# Recognizing a helical face of a transposase

The site posed a problem of mixed chemistry: a binder had to cover tryptophans and aliphatic side chains while accommodating the charged and polar groups around them. It lay on an actinomycete protein containing a transposase DDE domain of the IS204/IS1001/IS1096/IS1165 family.

Target sequence: MVVDHFHLVKLGNDALTKVRRRVTWDLRDRRGGKLDPEWAHRRRLLTAWERLSDKNFATMWNAIVAEDDTGQILSAWIAKEELRTLLSTVHAGGDAHLTRYRLHRFLAWCIDSQIPELLTLAATVDTWWPEINAFIATGITRLGPN

Starting minibinder, 91 residues: MDIIIDILLFMVNYYIENFDKSDIEAMERFVEQIEIFLKRMGGYSEAIREFEELRREFKRVVNNPDYTKEELRDILEKIRDFLDRIKERYR

Predicted complex (target, then binder):
């Protein structure tokens, strides 16, 4: 795995996309299409929460929750947002206690979900965490106070 | 987990603010998601017990064929108040 900022952000989105595609196959026995809520909202799922309007977020959430009985897609969306928050914390120079807390919360969320793609994501982040943290923290310290 | 409680608060506020335009089946699934997410978060066992009473009240309302919109709105507001308390307790 190549450890850089762009690739790290992509990890969560890739896991979410894999979960979405598998759930579509599990629900519908085919590839997704425009009549499927999870496909129709696929770009919204990949958009950072703070960049979605309140209306677009609620529309996406309601459409997906109506057909994803076990909440797998929304669980993967949460994992992606937690990963983004964890990486942003390291990038902003957050203290070690906050970073460790957010890492633990992210890993626990993924593991307790029992979703295969999230287990893989958690294993990747856990395995490479020393390198991820060192890379991001070094870059942050060179940018100064702001 | 801060983001999960914020999501649940956002959605319950959305249902209350858009009550007349919201689908009851979506609300039912949302209430099920609250329980699932709280159970998965870990360390919220007391909150889960508190929520079980609200979930049962919600189910009694929606399973009553003569329920009123006021009854449904009232339980949604109780759930909102619960989530506000959880957010403050674990801030």
């Amino acid at each position: 795995m190549v450890v850089d900022h762009f690739h790290l952000v992509k990890l969560g989105n890739d896991a979410l996309t894999k979960v979405r595609r598998r759930v579509t196959w599990d629900l519908r026995d085919r590839r997704g299409g425009k009549l499927d809520p999870e496909w129709a909202h696929r770009r919204r799922l990949l958009t950072a929460w703070e960049r979605l309007s309140d209306k677009n977020f609620a529309t996406m959430w309601n459409a997906i929750v109506a057909e994803d009985d076990t909440g797998q897609i929304l669980s993967a969306w949460i994992a992606k947002e937690e990963l983004r928050t964890l990486l942003s914390t390291v990038h902003a120079g957050g203290d070690a206690h906050l970073t460790r807390y957010r890492l633990h919360r992210f890993l626990a969320w993924c593991i307790d979900s029992q979703i295969p793609e999230l287990l893989t994501l958690a294993a990747t982040v856990d395995t490479w965490w020393p390198e991820i943290n060192a890379f991001i923290a070094t870059g942050i310290t060179r940018l100064g106070p702001n | 987990m801060d983001i999960i409680i914020d999501i649940l608060l956002f959605m319950v506020n959305y249902y209350i603010e858009n009550f007349d335009k919201s689908d009851i089946e979506a609300m039912e699934r949302f209430v099920e998601q609250i329980e699932i997410f709280l159970k998965r978060m870990g360390g919220y066992s007391e909150a889960i017990r508190e929520f079980e009473e609200l979930r049962r009240e919600f189910k009694r309302v929606v399973n009553n064929p003569d329920y009123t919109k006021e009854e449904l709105r009232d339980i949604l507001e109780k759930i909102r108040d619960f989530l506000d308390r959880i957010k403050e307790r674990y801030r």

Every structure and outcome here reflects a computational prediction of the interface, not a laboratory measurement. Each design made substitutions in the running best binder and was compared with it.

## Y to V at position 14, Y to R at position 15, F to Y at position 30

Binder Y14 had rested on target A58, Y15 had hydrogen-bonded to target N62, and F30 had grazed target W61. The result was a large predicted loss. The binder could no longer be placed reliably, so no single cause could be identified.

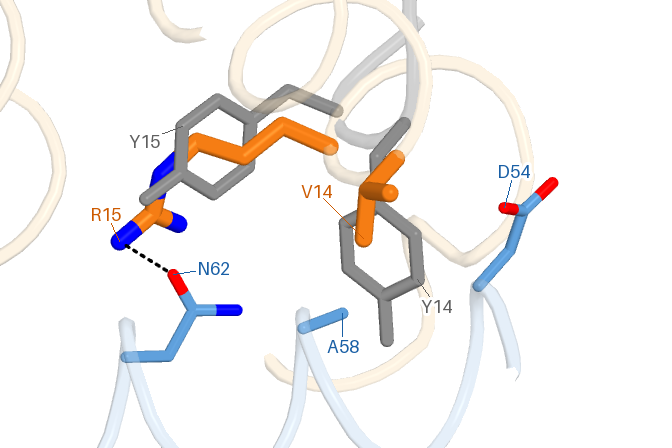
Y to V at position 14 and Y to R at position 15 (old side chains gray, new orange), with target D54, A58 and N62 (blue). These views use one predicted model apiece and draw its polar contacts as dashes; the text counts only contacts that most of the models share.

## D to F at position 6, F to Q at position 37, L to I at position 72

Binder D6 had touched target W49, F37 had lain against target W61, I78 and W109, and binder L72 had made no lasting contact. The modelled interface deteriorated sharply. F6 only brushed W49, and Q37 touched target L74 instead. Lost nonpolar contact may have contributed, but no substitution was isolated.

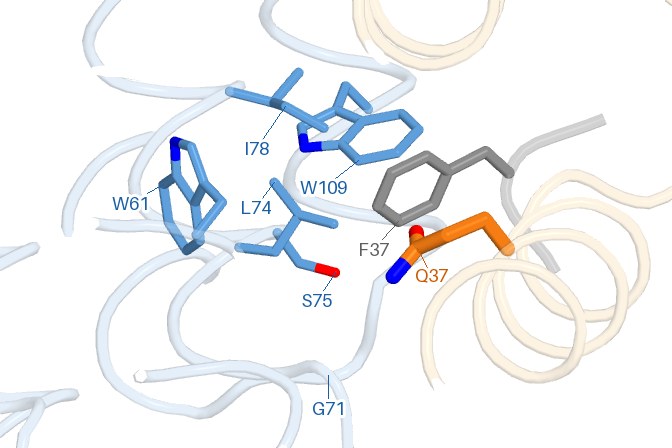
F to Q at position 37, with target W61, L74, I78 and W109.

## Y to S at position 15, R to N at position 40

Binder Y15 and R40 had hydrogen-bonded to target N62 and S75, respectively. The pair was predicted to be tolerated, and the starting design remained the running best. S15 lost contact, while N40 bonded to the target's S113 backbone, suggesting that neither original bond was indispensable.

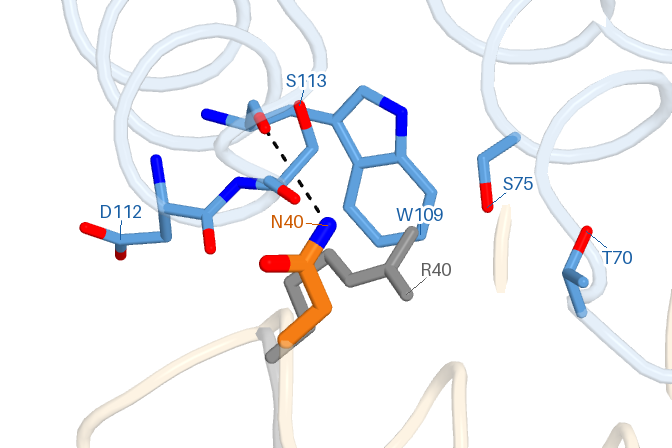
R to N at position 40, with target S75, W109, D112 and S113.

## R to K at position 29

On the binder's second helix, R29 had touched target V65, hydrogen-bonded to the A66 backbone and formed a salt bridge with D69. Lysine brought a predicted gain and was carried forward. It kept V65 and the salt bridge, while binder F10 gained contact with target W49, perhaps reflecting better seating of the first helix.

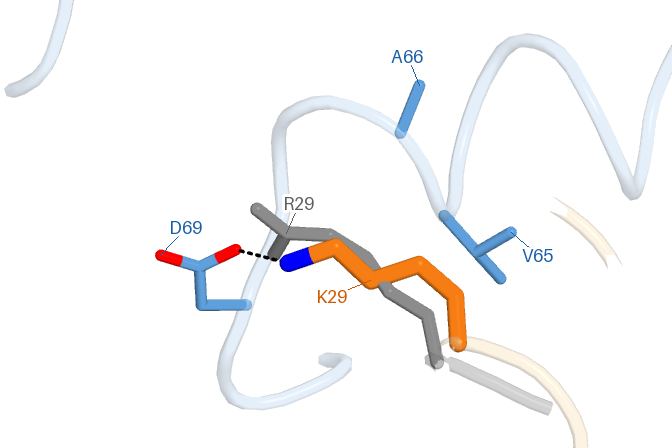
R to K at position 29, with target V65, A66 and D69.

## Y to E at position 14, F to L at position 30

Binder Y14 had covered target A58, and F30 had skimmed target W61. Together, the substitutions were predicted to be damaging. L30 still skimmed W61, but E14 sat near target D54, suggesting repulsion between carboxylates.

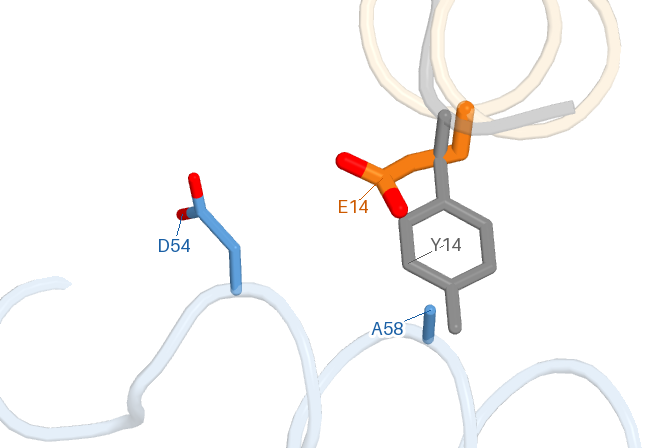
Y to E at position 14, with target D54 and A58.

## M to V at position 11, K to V at position 29

Binder M11 had nestled against target F57, A58 and W61, while K29 had paired with target D69. A large predicted loss followed, leaving no dependable binding arrangement. Short, beta-branched valines might have reduced both reach and helix stability, but their effects could not be separated.

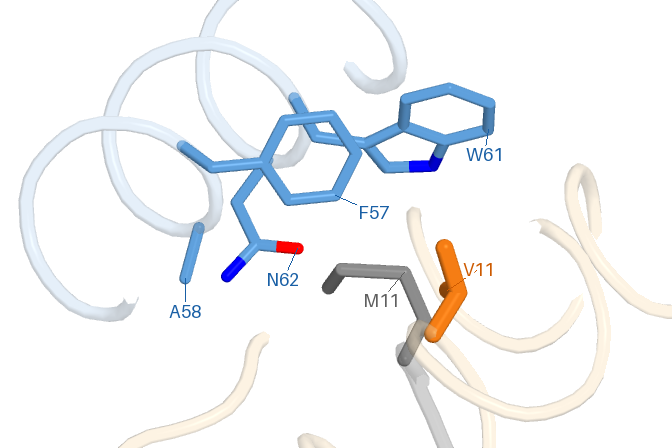
M to V at position 11, with target F57, A58 and W61.

## I to L at position 7

Binder I7 had sat among target W49, F57, W61, W77 and I78. The modelled interface held level, and isoleucine stayed. Leucine met the same residues, apparently an equivalent hydrophobic filling.

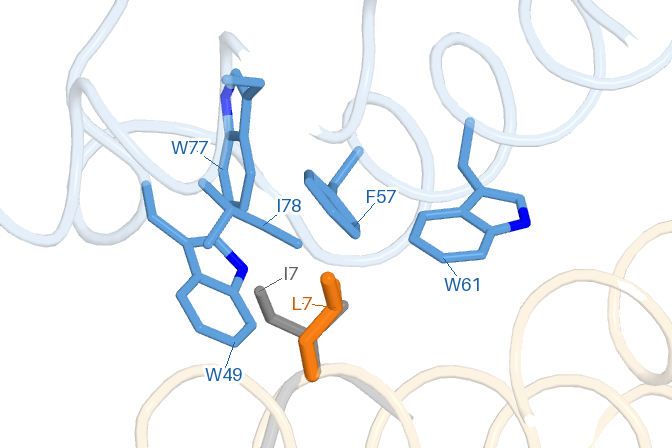
I to L at position 7, with target W49, F57, W61, W77 and I78.

## Y to E at position 14

Binder Y14, the partner of target A58, was now replaced alone. The modelled interface deteriorated. E14 still touched A58 but lay close to target D54, and binder F10 lost target W49. Glutamate was therefore sufficient for a loss, probably through charge repulsion.

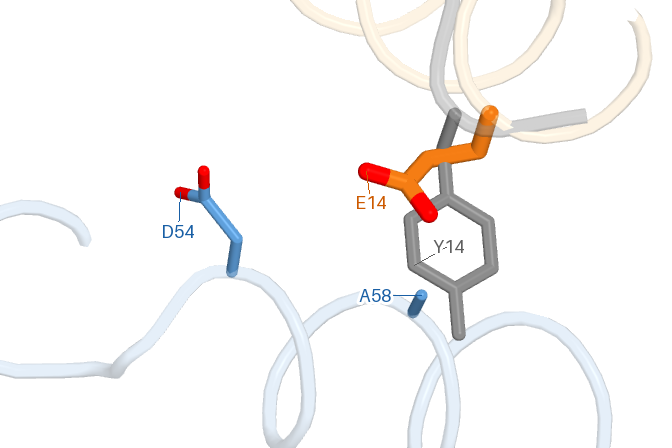
Y to E at position 14, with target D54 and A58.

## M to Y at position 41

In the loop after the binder's second helix, M41 had leaned on target W109. Tyrosine was predicted to be advantageous and joined the running best. It contacted target R105, A108 and W109, and both it and binder Y44 hydrogen-bonded to R105. A ring tipped with a hydroxyl plausibly suited this partly aromatic, partly polar surface.

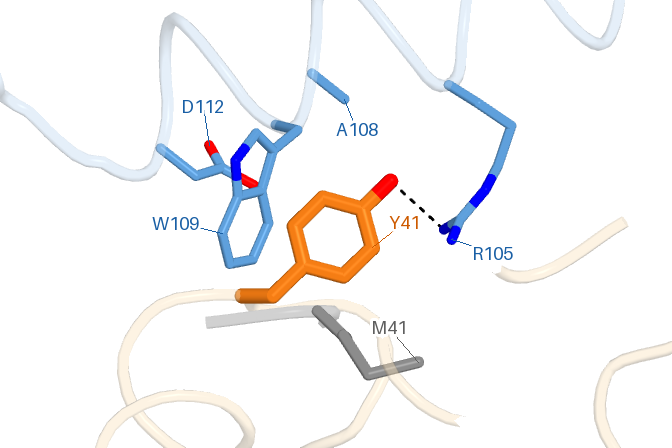
M to Y at position 41, with target R105, A108 and W109.

## Y to V at position 90

Binder Y90, on the fourth helix, had only grazed target Y101. Valine produced a predicted loss. It made no lasting contact, and binder L8, F30 and Q33 all lost target W61. The local contacts did not explain this wider change.

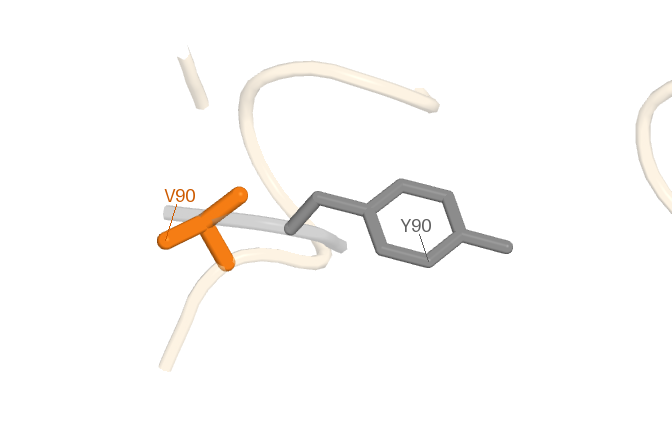
Y to V at position 90, with the old binder laid onto the new pose and no target residue close enough to draw.

## I to F at position 4, I to F at position 7

Binder I4 had touched target I78 and W109, and I7 had occupied the aromatic cluster around target W61. The modelled interface improved, and both substitutions were kept. F4 retained its partners, F7 met target F57, W61 and L74, and the binder's I3 backbone bonded to target E82, although K29 lost its salt bridge. The larger rings may have filled the surface better, but neither could be credited alone.

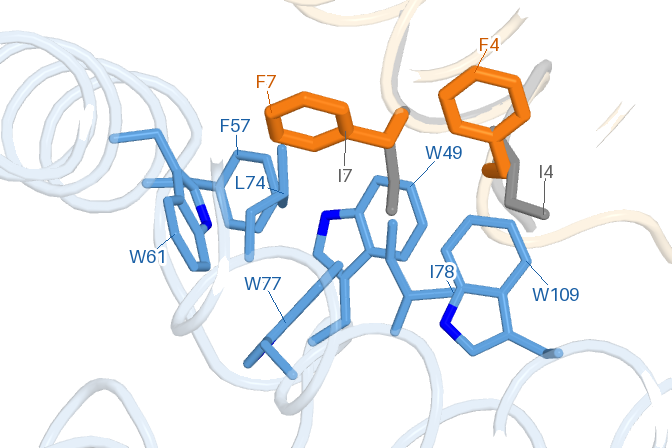
I to F at positions 4 and 7, with target F57, W61, L74, I78 and W109.

## I to Y at position 3, F to Y at position 10

Binder I3 had contacted target W49, W77, I78, E81 and E82, and F10 had met target W49, D54 and F57. The pair was predicted to be severely damaging. No trustworthy placement emerged, so crowding or a buried hydroxyl remained only conjectures.

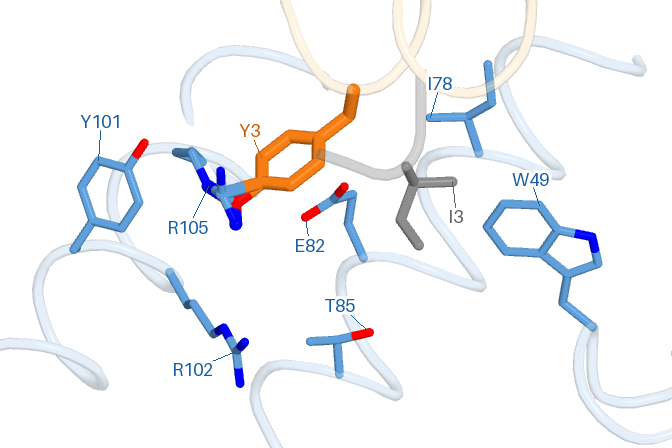
I to Y at position 3, with target W49, I78 and E82.

## I to P at position 3

Besides its side-chain contacts, binder I3 had made a backbone hydrogen bond to target E82. Proline was predicted to be tolerated but was not adopted. Lacking an amide hydrogen, it lost that bond and touched only target E81 and E82. Proline often fits at the start of a helix, which may have offset the cost.

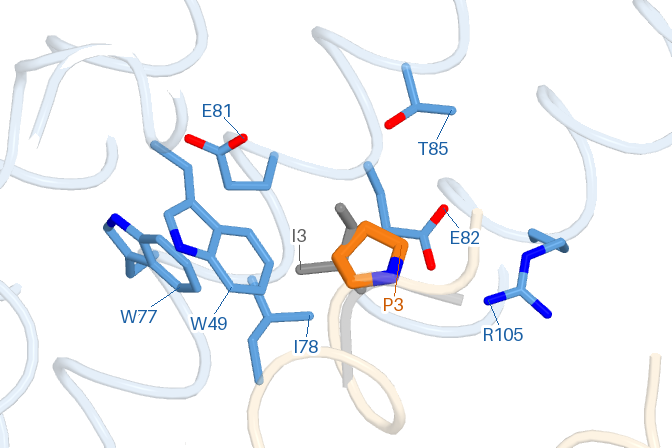
I to P at position 3, with target W49, I78, E81 and E82.

## K to N at position 29, F to H at position 37, G to R at position 43

Binder K29 by now had scarcely reached the target, F37 had lain against target G71, L74, S75 and W109, and G43 had lacked a partner. A predicted gain made this design the running best. H37 hydrogen-bonded to S75 and the G71 backbone, while R43 bonded to target Y101 despite the like charge of target R105 nearby. N29 remained marginal. The new bonds probably helped, though their shares were unresolved.

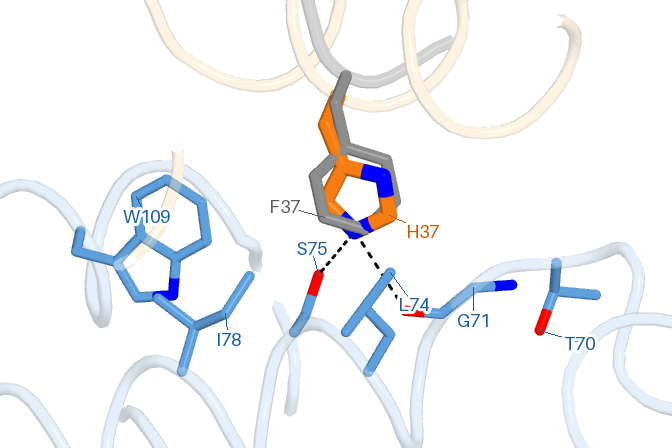
F to H at position 37, with target G71, L74, S75 and W109.

## I to V at position 3, F to W at position 10, I to M at position 36

Binder I3 and F10 had shared target W49, while I36 had brushed target D69 and T70. Neither gain nor loss was predicted, and the running best stood. V3 gave up W49, W10 added target A58 as binder M11 lost it, and M36 settled on T70. These exchanges may have cancelled.

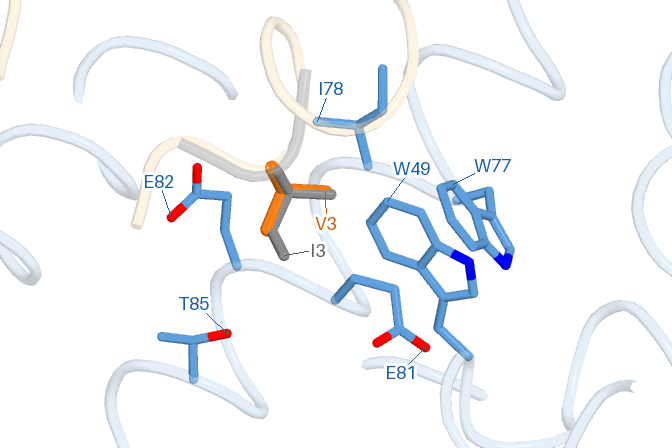
I to V at position 3, with target W49, I78, E81 and E82.

## M to E at position 1

The backbone of binder M1 had hydrogen-bonded to target R105. The modelled interface fared about the same, and methionine stayed. E1 only grazed target E82, R102 and R105, suggesting that this terminal bond contributed little.

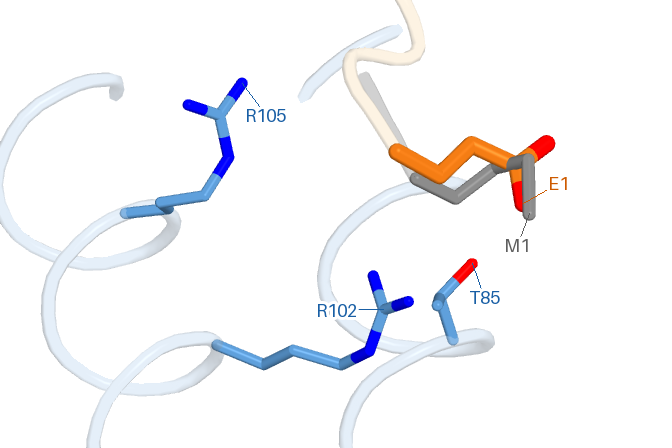
M to E at position 1, with target T85, R102 and R105.

## Q to W at position 33, R to I at position 43

Binder Q33 had touched target V65, and R43 had bonded to target Y101. The outcome was a predicted loss. W33 spread over target W61, V65, G71 and L74 and bonded to the D68 backbone, but I43 lost the Y101 bond, and binder M1 and Y41 also lost hydrogen bonds. Broader coverage apparently did not compensate, although either substitution could have been responsible.

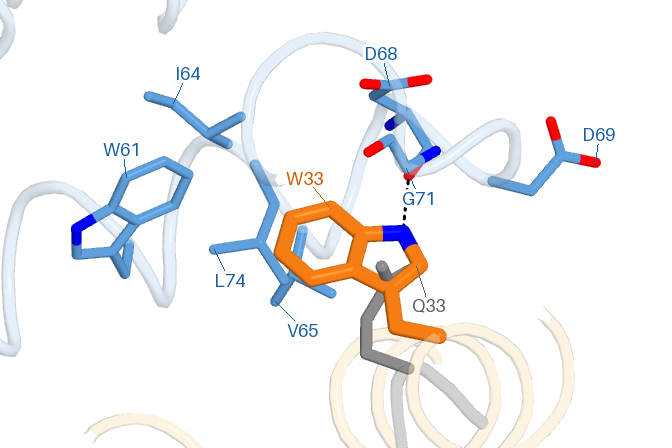
Q to W at position 33, with target W61, V65, D68, G71 and L74.

## H to Q at position 37

Binder H37 had hydrogen-bonded to target G71 and S75. Glutamine was predicted to be tolerated, though histidine was retained. Q37 kept both bonds while losing target W109, suggesting that the polar contacts mattered more than the ring. In the earlier design containing Q37, with different neighbors, those bonds had been absent.

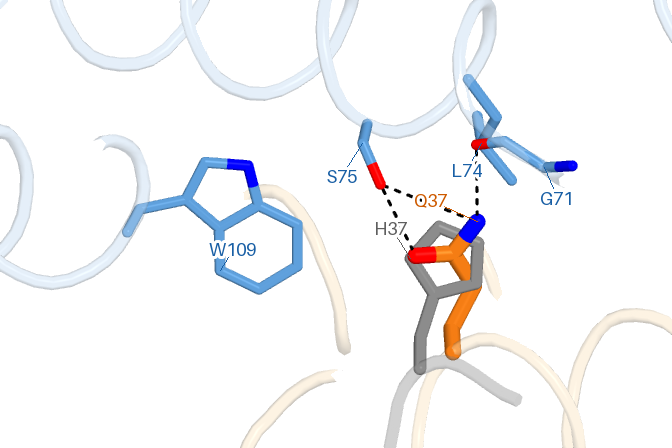
H to Q at position 37, with target G71, L74, S75 and W109.

## F to V at position 4

Binder F4 had rested against target I78 and W109. The substitution was predicted to be neutral and was not kept. Valine reached both residues, hinting that the earlier gain from paired phenylalanines owed more to position 7.

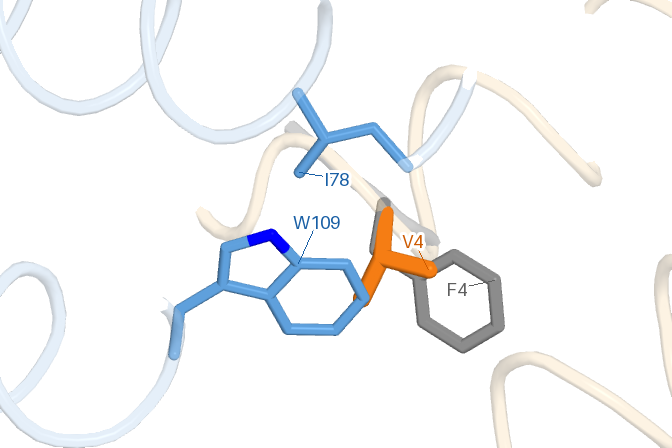
F to V at position 4, with target I78 and W109.

## What the target asked of a binder

The best design carried F4, F7, N29, H37, Y41 and R43. Its interface was confidently modelled and represented a large predicted gain over the start.

Final sequence: MDIFIDFLLFMVNYYIENFDKSDIEAMENFVEQIEIHLKRYGRYSEAIREFEELRREFKRVVNNPDYTKEELRDILEKIRDFLDRIKERYR

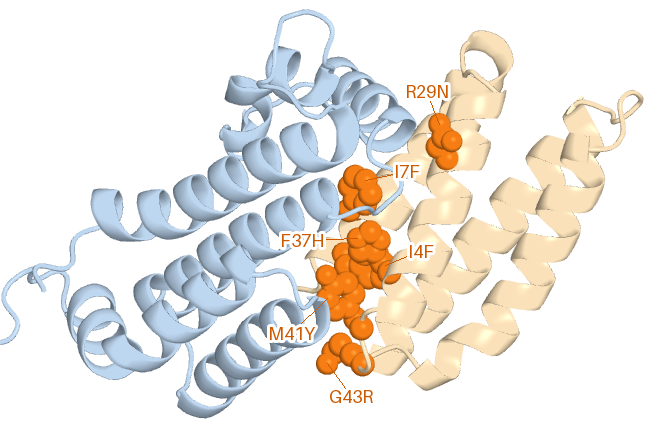
The final complex, with the target pale blue, the binder pale orange and side chains that differ from the start as orange spheres.

The predictions favored a hydrophobic first helix, with binder positions 3, 4, 7, 10 and 11 covering target W49, F57, W61 and I78. Position 7 took a bulky hydrophobe, probably best phenylalanine, and position 10 accepted phenylalanine or tryptophan. Positions 3 and 4 tolerated smaller nonpolar residues, while methionine remained at 11.

Along the second helix and following loop, the favored designs offered hydrogen bonds: histidine or glutamine at 37 for target G71 and S75, tyrosine at 41 beside target W109, and, less certainly, arginine at 43 for target Y101.

The predictions argued against glutamate at binder position 14, near target D54, and against valine in place of binder Y90. Paired tyrosines at 3 and 10 and paired valines at 11 and 29 were strongly disfavored, and added contact alone did not ensure a predicted gain.